The starting design was a 71-residue helical minibinder against an abortive phage infection protein from Bifidobacterium. Its first two helices lay against a target helix and the neighbouring strand and loop residues.

Target sequence: MGRHDKPKSLKRSRGNRKEKTVIALFTEGEVTEVEYFNAIRRLPAIRERFRLDIEDLHGAPSKLMKAAIHMKRADKEVDQCWCVFDVEWPKSNPKAHHPGVEDVLRDADGRKGIECAVSNPTFELWLILHHKLERRALLNEKAEDERHQLDGSKGKSLDGVRGKIRYDGDWYVGNVSTACRNALKLNQLHENNANRFPENNPSSSVAHLMQVLGLDC

Starting design: NREKLRRRYRFLSRKLIILWVNNEELYKKYHDKVFSLAAAYQENRGKDEKKAEEVLDKLEKLLEKMEKEDQ

The two are predicted to dock like this:
């Protein structure tokens, strides 16, 4: 009895969930940022559906954008490239310093499959949003201090790494929904200025990347 | 196997991109040739693995040439 009425190759291909969405993240490469995205990548729901390639470039937003443009052209398997960067408000020079943040955002708007996830002032603000709604405009150093205090209040040792606070990436990725809701609330509080860089402090569009990854946002 | 060629291609692509973002003159000089080889790899992968590997060998040699010129 032949079951030949079923095309063998088509049935086997349809029965396999092997086609993952490929996302390349280009980041400035801070340890906390890389560890966070590695924790996201390890989630079973993420691993099942996505290949998340994290590229640590240690460069300005314009460098990240150039890399994304080249990657999209070079590798047809890459579905999206995301440039992950900060606006920055350093205490020593409180003006927003990443020249060309607006230029990079305009460049991304014109390019299918290239997106930006921007944190204002820094990625530390995105981490703070996992704990609470932070409404105050912050300098870089204040955001870092506040994040360290919030992690410390959970009983984590401050002596684990000299000069650096070890954080629990698994706790953070378990609280992504909270961070996303807080990021949306910040946009609402900014009203018409939610996309006015650099003045939209505090904010983070890392929440948009989490939505693309299908996390509950 | 095919997964090995994918990893190799991704490694080579990543190195090329890092090189180019740090050296615009190398991008201007070599991008056409690199993208031609990239297209040839994509054409042959999953179909003619030996040819795909030969294309990656050429791409690797081109990367080595660019790295030398970057110094």
């Amino acid at each position: 009895m032949g079951r030949h009425d079923k095309p063998k190759s088509l049935k086997r291909s349809r029965g396999n969930r092997k086609e993952k969405t490929v996302i390349a993240l280009f980041t400035e490469g801070e340890v906390t940022e890389v560890e966070y995205f590695n924790a996201i990548r390890r989630l079973p729901a993420i691993r099942e559906r996505f290949r998340l390639d994290i590229e640590d470039l240690h460069g300005a937003p314009s460098k990240l954008m150039k890399a994304a443009i080249h990657m999209k052209r070079a590798d047809k398997e890459v579905d999206q490239c995301w440039c992950v960067f900060d606006v920055e408000w350093p205490k020593s020079n409180p003006k927003a310093h990443h020249p060309g943040v607006e230029d990079v955002l305009r460049d991304a708007d014109g390019r299918k499959g290239i997106e930006c996830a921007v944190s204002n002032p820094t990625f530390e603000l995105w981490l703070i949003l996992h704990h609470k709604l932070e409404r105050r405009a912050l300098l870089n150093e204040k955001a870092e201090d506040e994040r360290h205090q919030l992690d410390g209040s959970k009983g984590k040792s401050l002596d684990g790494v000299r000069g650096k606070i070890r954080y629990d990436g698994d706790w953070y990725v378990g609280n992504v929904s909270t961070a996303c809701r807080n990021a949306l609330k910040l946009n609402q509080l900014h009203e018409n200025n939610a996309n006015r860089f650099p003045e939209n402090n505090p904010s983070s569009s890392v929440a948009h990347l989490m939505q693309v990854l299908g996390l509950d946002c | 196997n095919r997964e090995k060629l994918r990893r190799r291609y991704r490694f080579l692509s990543r190195k090329l991109i890092i090189l180019w973002v740090n050296n615009e003159e190398l991008y201007k000089k070599y991008h056409d040739k690199v993208f031609s080889l990239a297209a040839a790899y994509q054409e042959n992968r999953g179909k003619d693995e030996k040819k795909a590997e030969e294309v990656l060998d050429k791409l690797e040699k081109l990367l080595e040439k660019m790295e030398k010129e970057d110094q």

On binder helix 1, Ile17, Trp20 and Val21 covered the target helix between Lys63 and Met71, Asn22 hydrogen-bonded to target Lys63, and Tyr9 to the backbone of target Ala74. Binder Arg6, Arg10 and Arg14, with Arg45 from a loop, formed salt bridges across the target's acidic Asp53, Glu55, Asp75 and Glu77. From helix 2, Tyr27 met target His70, and Phe35 met target Arg73 and Ala74.

All structures here were predicted, and every verdict on binding was computed from them rather than measured.

## Step 1: H31Y

His31, on binder helix 2, only grazed target Arg73 before the edit H31Y. The variant ranked worse than the starting design. Tyr31 hydrogen-bonded to Arg73, and binder Gln42 gained a hydrogen bond to target Asp75, so the contacts do not explain the decline.

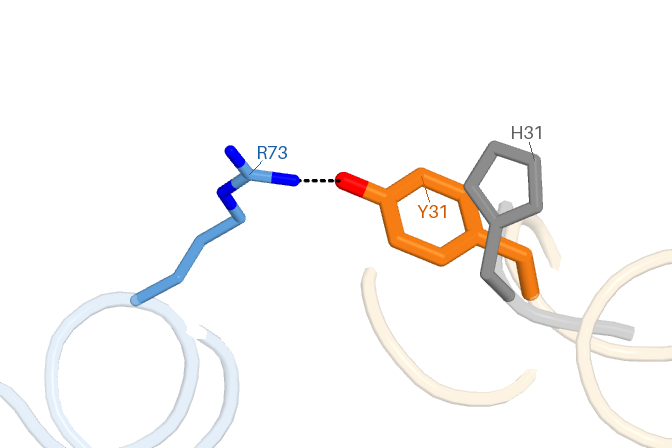
H31Y beside target Arg73, with the old side chain in gray, the new one in orange and the target in blue. Here and below, any dashes link polar atoms that lie close in one sampled model; the text counts only contacts that most of the models share.

## Step 2: R6K

R6K exchanged one positive residue for another on helix 1, where Arg6 formed a salt bridge with target Glu77. The edit was predicted to be tolerated, with no gain, and was not kept. Lys6 lay against Glu77 and preserved the bridge, which probably made the two side chains interchangeable.

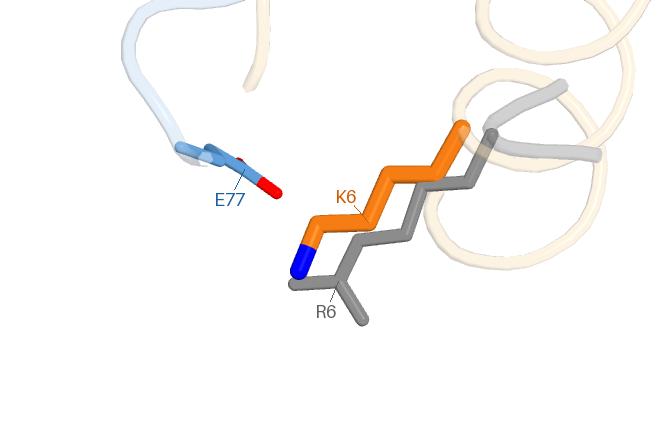
R6K beside target Glu77.

## Step 3: W20M

The bulky Trp20 of helix 1 rested against target His70, and W20M replaced it with a slimmer, flexible side chain. This design ranked far better and became the best design so far.

Met20 itself had no lasting contact with the target, but new packing appeared elsewhere: binder Arg14 against target Met71, binder Phe35 against target His70, and binder Ala38 against target Ala74. The indole ring may have been propping the surfaces apart, so that removing it let both helices settle. A residue can touch the target and still get in the way.

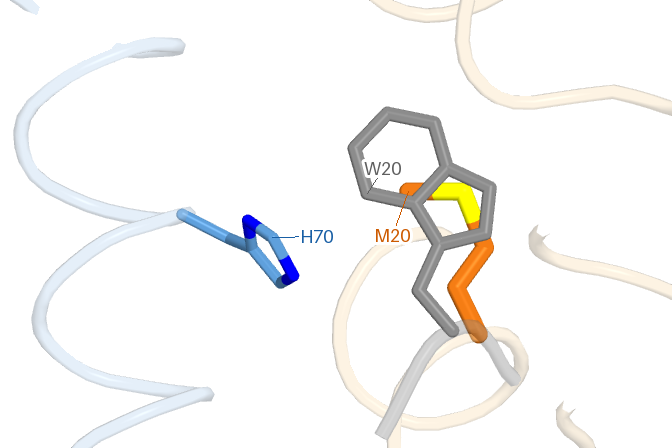
W20M with target His70.

## Step 4: F35R

With Met20 in place, Phe35 on helix 2 lay across target His70, Arg73 and Ala74. Changing it through F35R was predicted to be highly damaging. Arg35 touched only Arg73, bringing like charges together, and binder Arg45 lost its packing against target Glu77. Repulsion and the loss of the aromatic surface probably both contributed.

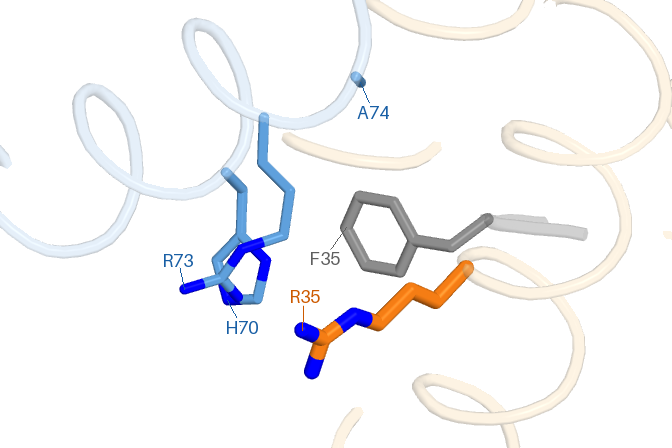
F35R among target His70, Arg73 and Ala74.

## Step 5: I17Y

I17Y put a large aromatic residue on helix 1, where Ile17 nestled against target His70 and Met71. The result was expected to be a far weaker binder than the best design so far. No reliable bound arrangement emerged, so the new contacts are unknown; the ring may simply have been too big for the space.

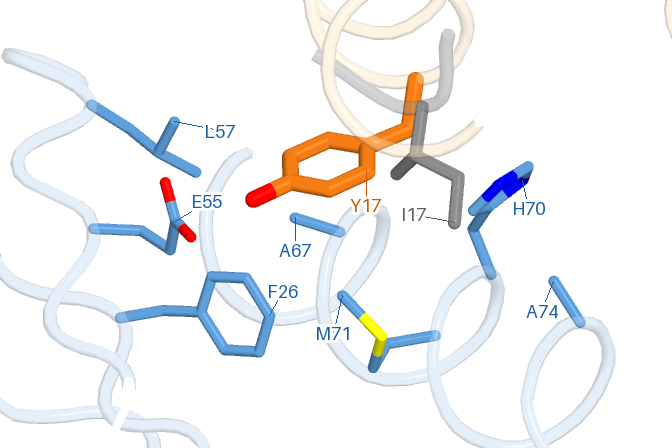
I17Y with nearby target residues, including Ala67, His70 and Met71.

## Step 6: E49A

E49A removed a negative charge from helix 3, where Glu49 made no consistent contact with the target. It was predicted to be harmless but no help, and was not carried forward. Ala49 also stayed clear of the target, which likely explains the indifference, although binder Ile18 picked up a contact with target Glu55.

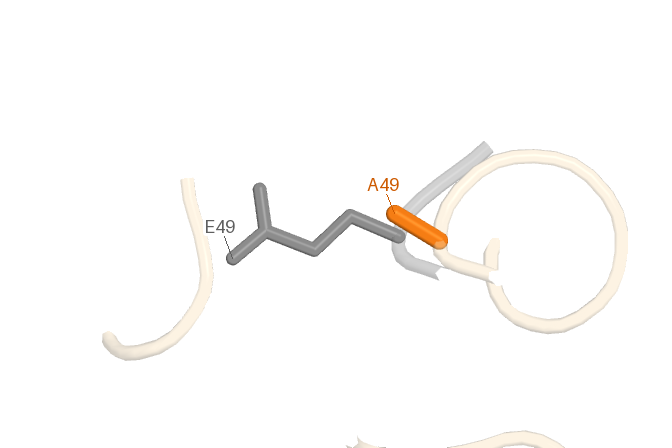
E49A, with no target residue near enough to be drawn.

## Step 7: Y27E

Tyr27 on helix 2 leaned on target His70, and Y27E traded its ring for a carboxylate. The edit was expected to enhance affinity, making W20M+Y27E the best design so far.

Glu27 lay along target Lys66, formed a salt bridge with it and hydrogen-bonded to His70. This face of the target helix is rich in basic residues, so an acid able to pair with them plausibly suited it better than an aromatic ring did.

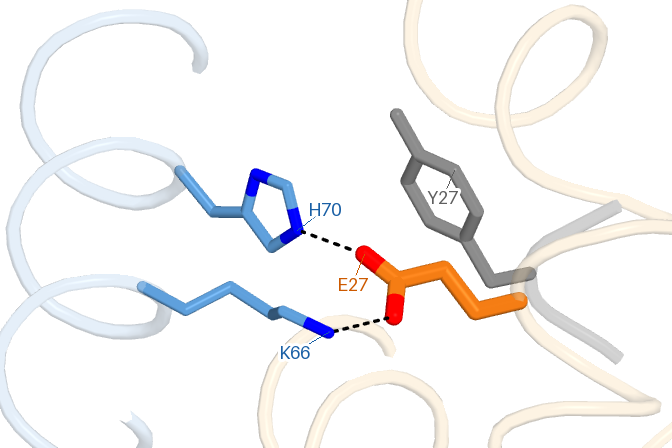
Y27E beside target Lys66 and His70.

## Step 8: I17W

In the updated design, binder Ile17 sat among target Ala67, His70 and Met71. I17W, which introduced the largest side chain there, ranked far worse. The binder could not be placed on the target with confidence. As with tyrosine, crowding is a likely cause, since a rigid ring cannot easily adapt to a space that fits isoleucine.

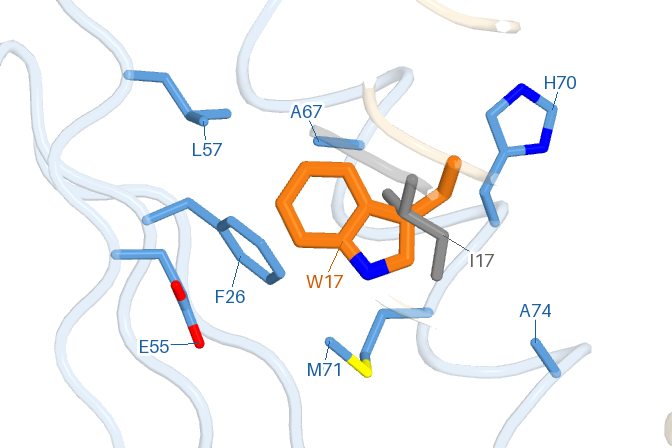
I17W and its target surroundings, including Ala67, His70 and Met71.

## Step 9: F35K

F35K substituted lysine for the binder phenylalanine that covered target His70, Arg73 and Ala74. It was expected to reduce affinity sharply. Lys35 found no stable partner, and the arginines of helix 1 shifted: Arg10 lost its salt bridge to target Asp75, and Arg14 moved its packing from target Asp53 to Glu55. Together with F35R, this suggests that a flexible, positive chain near Arg73 is a poor substitute for a flat, nonpolar ring.

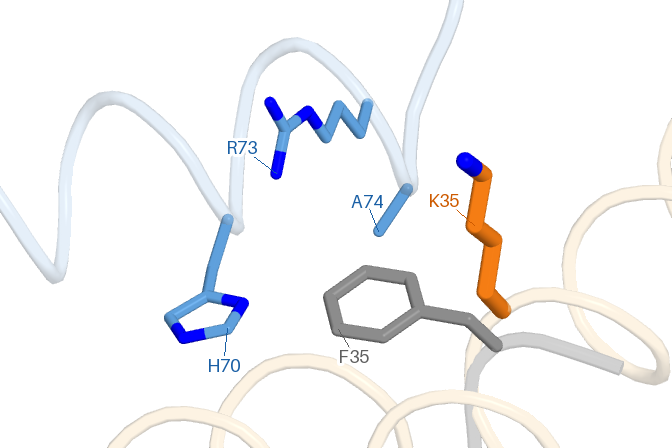
F35K with target His70, Arg73 and Ala74.

## Step 10: V21Q

Val21 on helix 1 was tucked among target Leu57, Lys63, Lys66 and Ala67, and V21Q made it longer and polar. The change was predicted to be very harmful. The modelled complex was too uncertain to show new contacts. Valine probably fits a small hollow lined partly by the lysines' hydrocarbon stems, where an amide would be cramped and costly to bury.

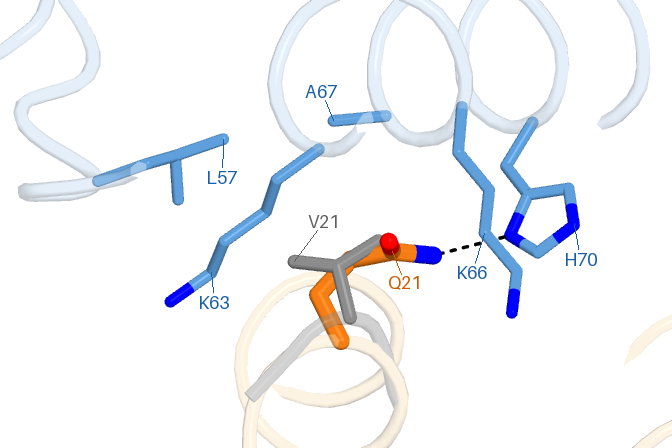
V21Q among target Leu57, Lys63, Lys66, Ala67 and His70.

## Step 11: N22Q

N22Q lengthened the helix 1 amide that hydrogen-bonded to target Lys63. The variant ranked about level with the best design so far, which was retained. Gln22 gave up that bond and only brushed target Leu57, while binder Arg10 lost its bridge to target Asp75. The bond to Lys63 was apparently worth little, as is common where water can take a partner's place.

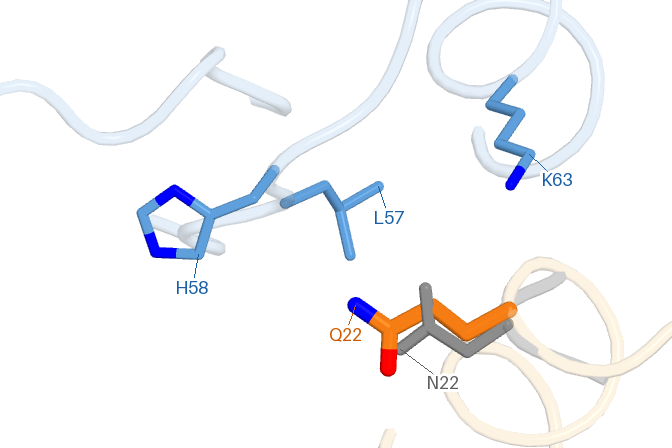
N22Q near target Leu57, His58 and Lys63.

## Step 12: I18Y

Ile18 on helix 1 touched Leu57 in a target loop. Enlarging it with I18Y was predicted to be tolerated, without benefit, and the edit was left out. Tyr18 kept the Leu57 contact, though some contacts of binder Arg6, Arg10 and Arg14 with the target's acids dropped away. Unlike position 17 next door, this site seems to have room for a ring.

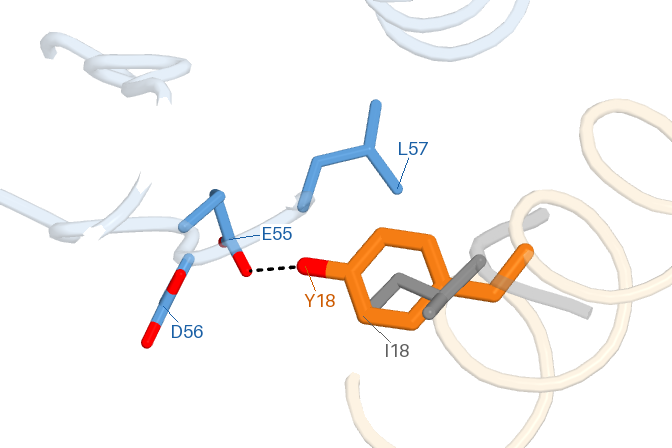
I18Y beside target Glu55, Asp56 and Leu57.

## Step 13: R6S

R6S put a short, neutral residue in place of binder Arg6, which lay against target Glu77 in a salt bridge. The ranking hardly moved, and Arg6 stayed. Ser6 scarcely reached Glu77, and the bridge from binder Arg10 to target Asp75 also disappeared. Charge at position 6 thus looked dispensable, perhaps because other binder arginines also paired with Glu77.

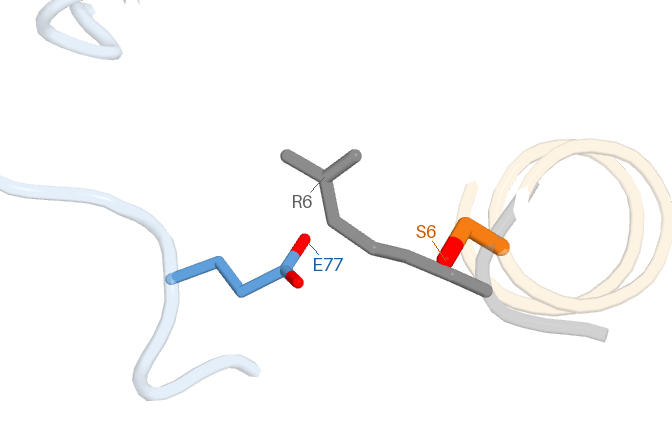
R6S with target Glu77.

## Step 14: V21Y

V21Y brought a phenol ring to the spot where binder Val21 met target Leu57, Lys63, Lys66 and Ala67. This design was expected to be a much weaker binder.

Tyr21 nevertheless touched target Leu57, His58, Lys63, Leu64 and Ala67. It hydrogen-bonded to the backbone of His58 and, through its own backbone, to Lys63. Meanwhile, binder Ile17 lost target Ala67, and binder Arg10 lost its bridge to target Glu77. The larger residue may have won local contacts at the expense of the overall fit.

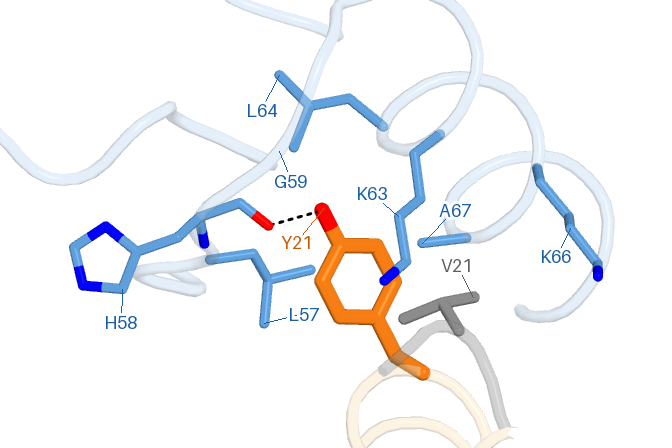
V21Y with target residues including Leu57, His58, Lys63, Leu64 and Ala67.

## Step 15: R6K

R6K was tried again, now on the W20M+Y27E design, where Arg6 still paired with target Glu77. It was predicted to be harmless, but offered no advantage and was not adopted. This time Lys6 made only glancing contact with Glu77, further suggesting that this salt bridge mattered little.

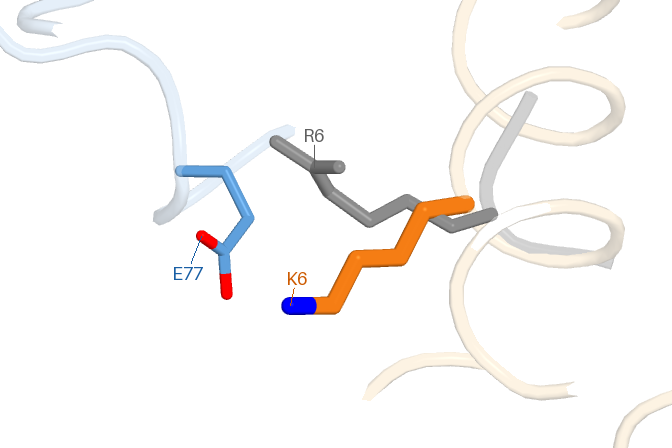
R6K next to target Glu77.

## Step 16: E27L

Binder Glu27 held a salt bridge to target Lys66 and a hydrogen bond to target His70; E27L substituted a nonpolar residue of similar size. It ranked worse than the best design so far. Leu27 merely skimmed both partners, and binder Ile17 and Ala38 lost contact with target Ala67 and Ala74, respectively. Binder Glu24 took up a bridge to Lys66, apparently without making up the difference. This supports the inference that the carboxylate itself was useful at position 27.

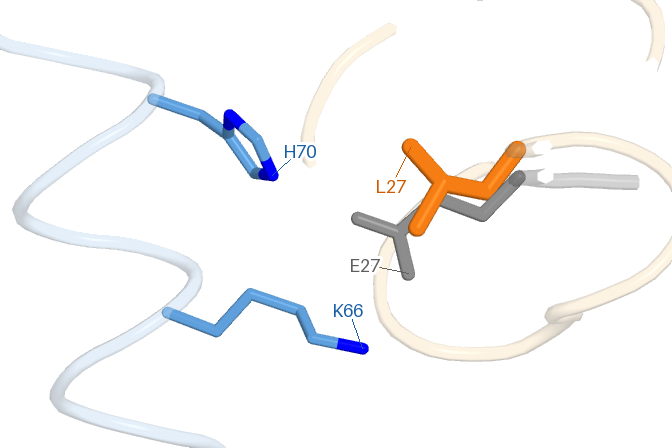
E27L beside target Lys66 and His70.

## Step 17: I17F

I17F placed a purely nonpolar ring where binder Ile17 contacted target Ala67, His70 and Met71. The edit was predicted to be severely damaging. Phe17 retained His70 and Met71 but reached target Ala74 instead of Ala67. Binder Arg14 lost its packing against target Asp53, and binder Arg6 came near the like-charged target Arg51. With all three aromatic replacements faring badly, size and shape seem a likelier problem than polarity.

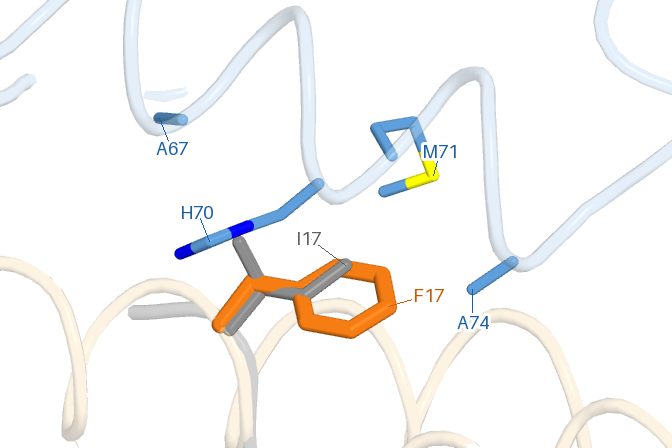
I17F among target Ala67, His70, Met71 and Ala74.

## The resulting design

The best design overall carried W20M+Y27E. It ranked far better than the starting design, and its interface was predicted with confidence.

Final sequence: NREKLRRRYRFLSRKLIILMVNNEELEKKYHDKVFSLAAAYQENRGKDEKKAEEVLDKLEKLLEKMEKEDQ

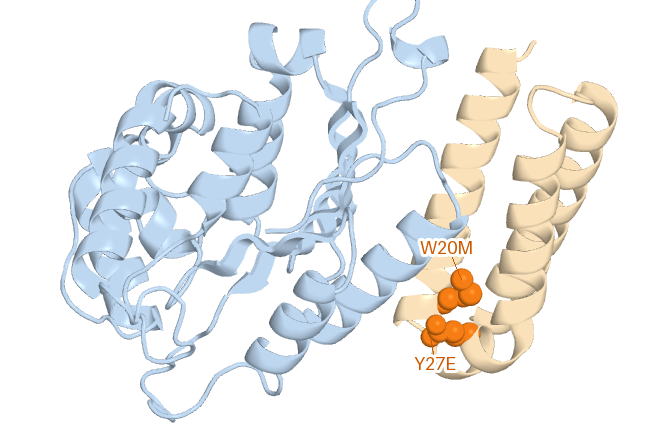
The whole final complex, with the target in pale blue, the binder in pale orange and the side chains changed by W20M+Y27E as orange spheres.

## What this target wants from a binder

The predictions favor a close, nonpolar fit along the target helix from Lys63 to Ala74, carried by compact, branched residues at binder positions 17 and 21 and by phenylalanine at 35. At binder position 20 they prefer methionine to tryptophan, seemingly because it lets neighbouring residues pack. At position 27 they favor glutamate, which can pair with target Lys66 and His70.

In the final model, binder Arg10, Arg14 and Arg45 bridged to the target's acidic patch, while binder Tyr9 and Gln42 hydrogen-bonded to the backbone of target Ala74. None of these was edited, so their importance is untested. Binder positions 6, 18, 22 and 49 accepted the substitutions tried with little predicted effect.

The predictions argue against aromatic rings at binder position 17, longer or bulkier residues at 21, a positive charge at 35 near target Arg73, and exchanging the acid at 27 for a nonpolar side chain.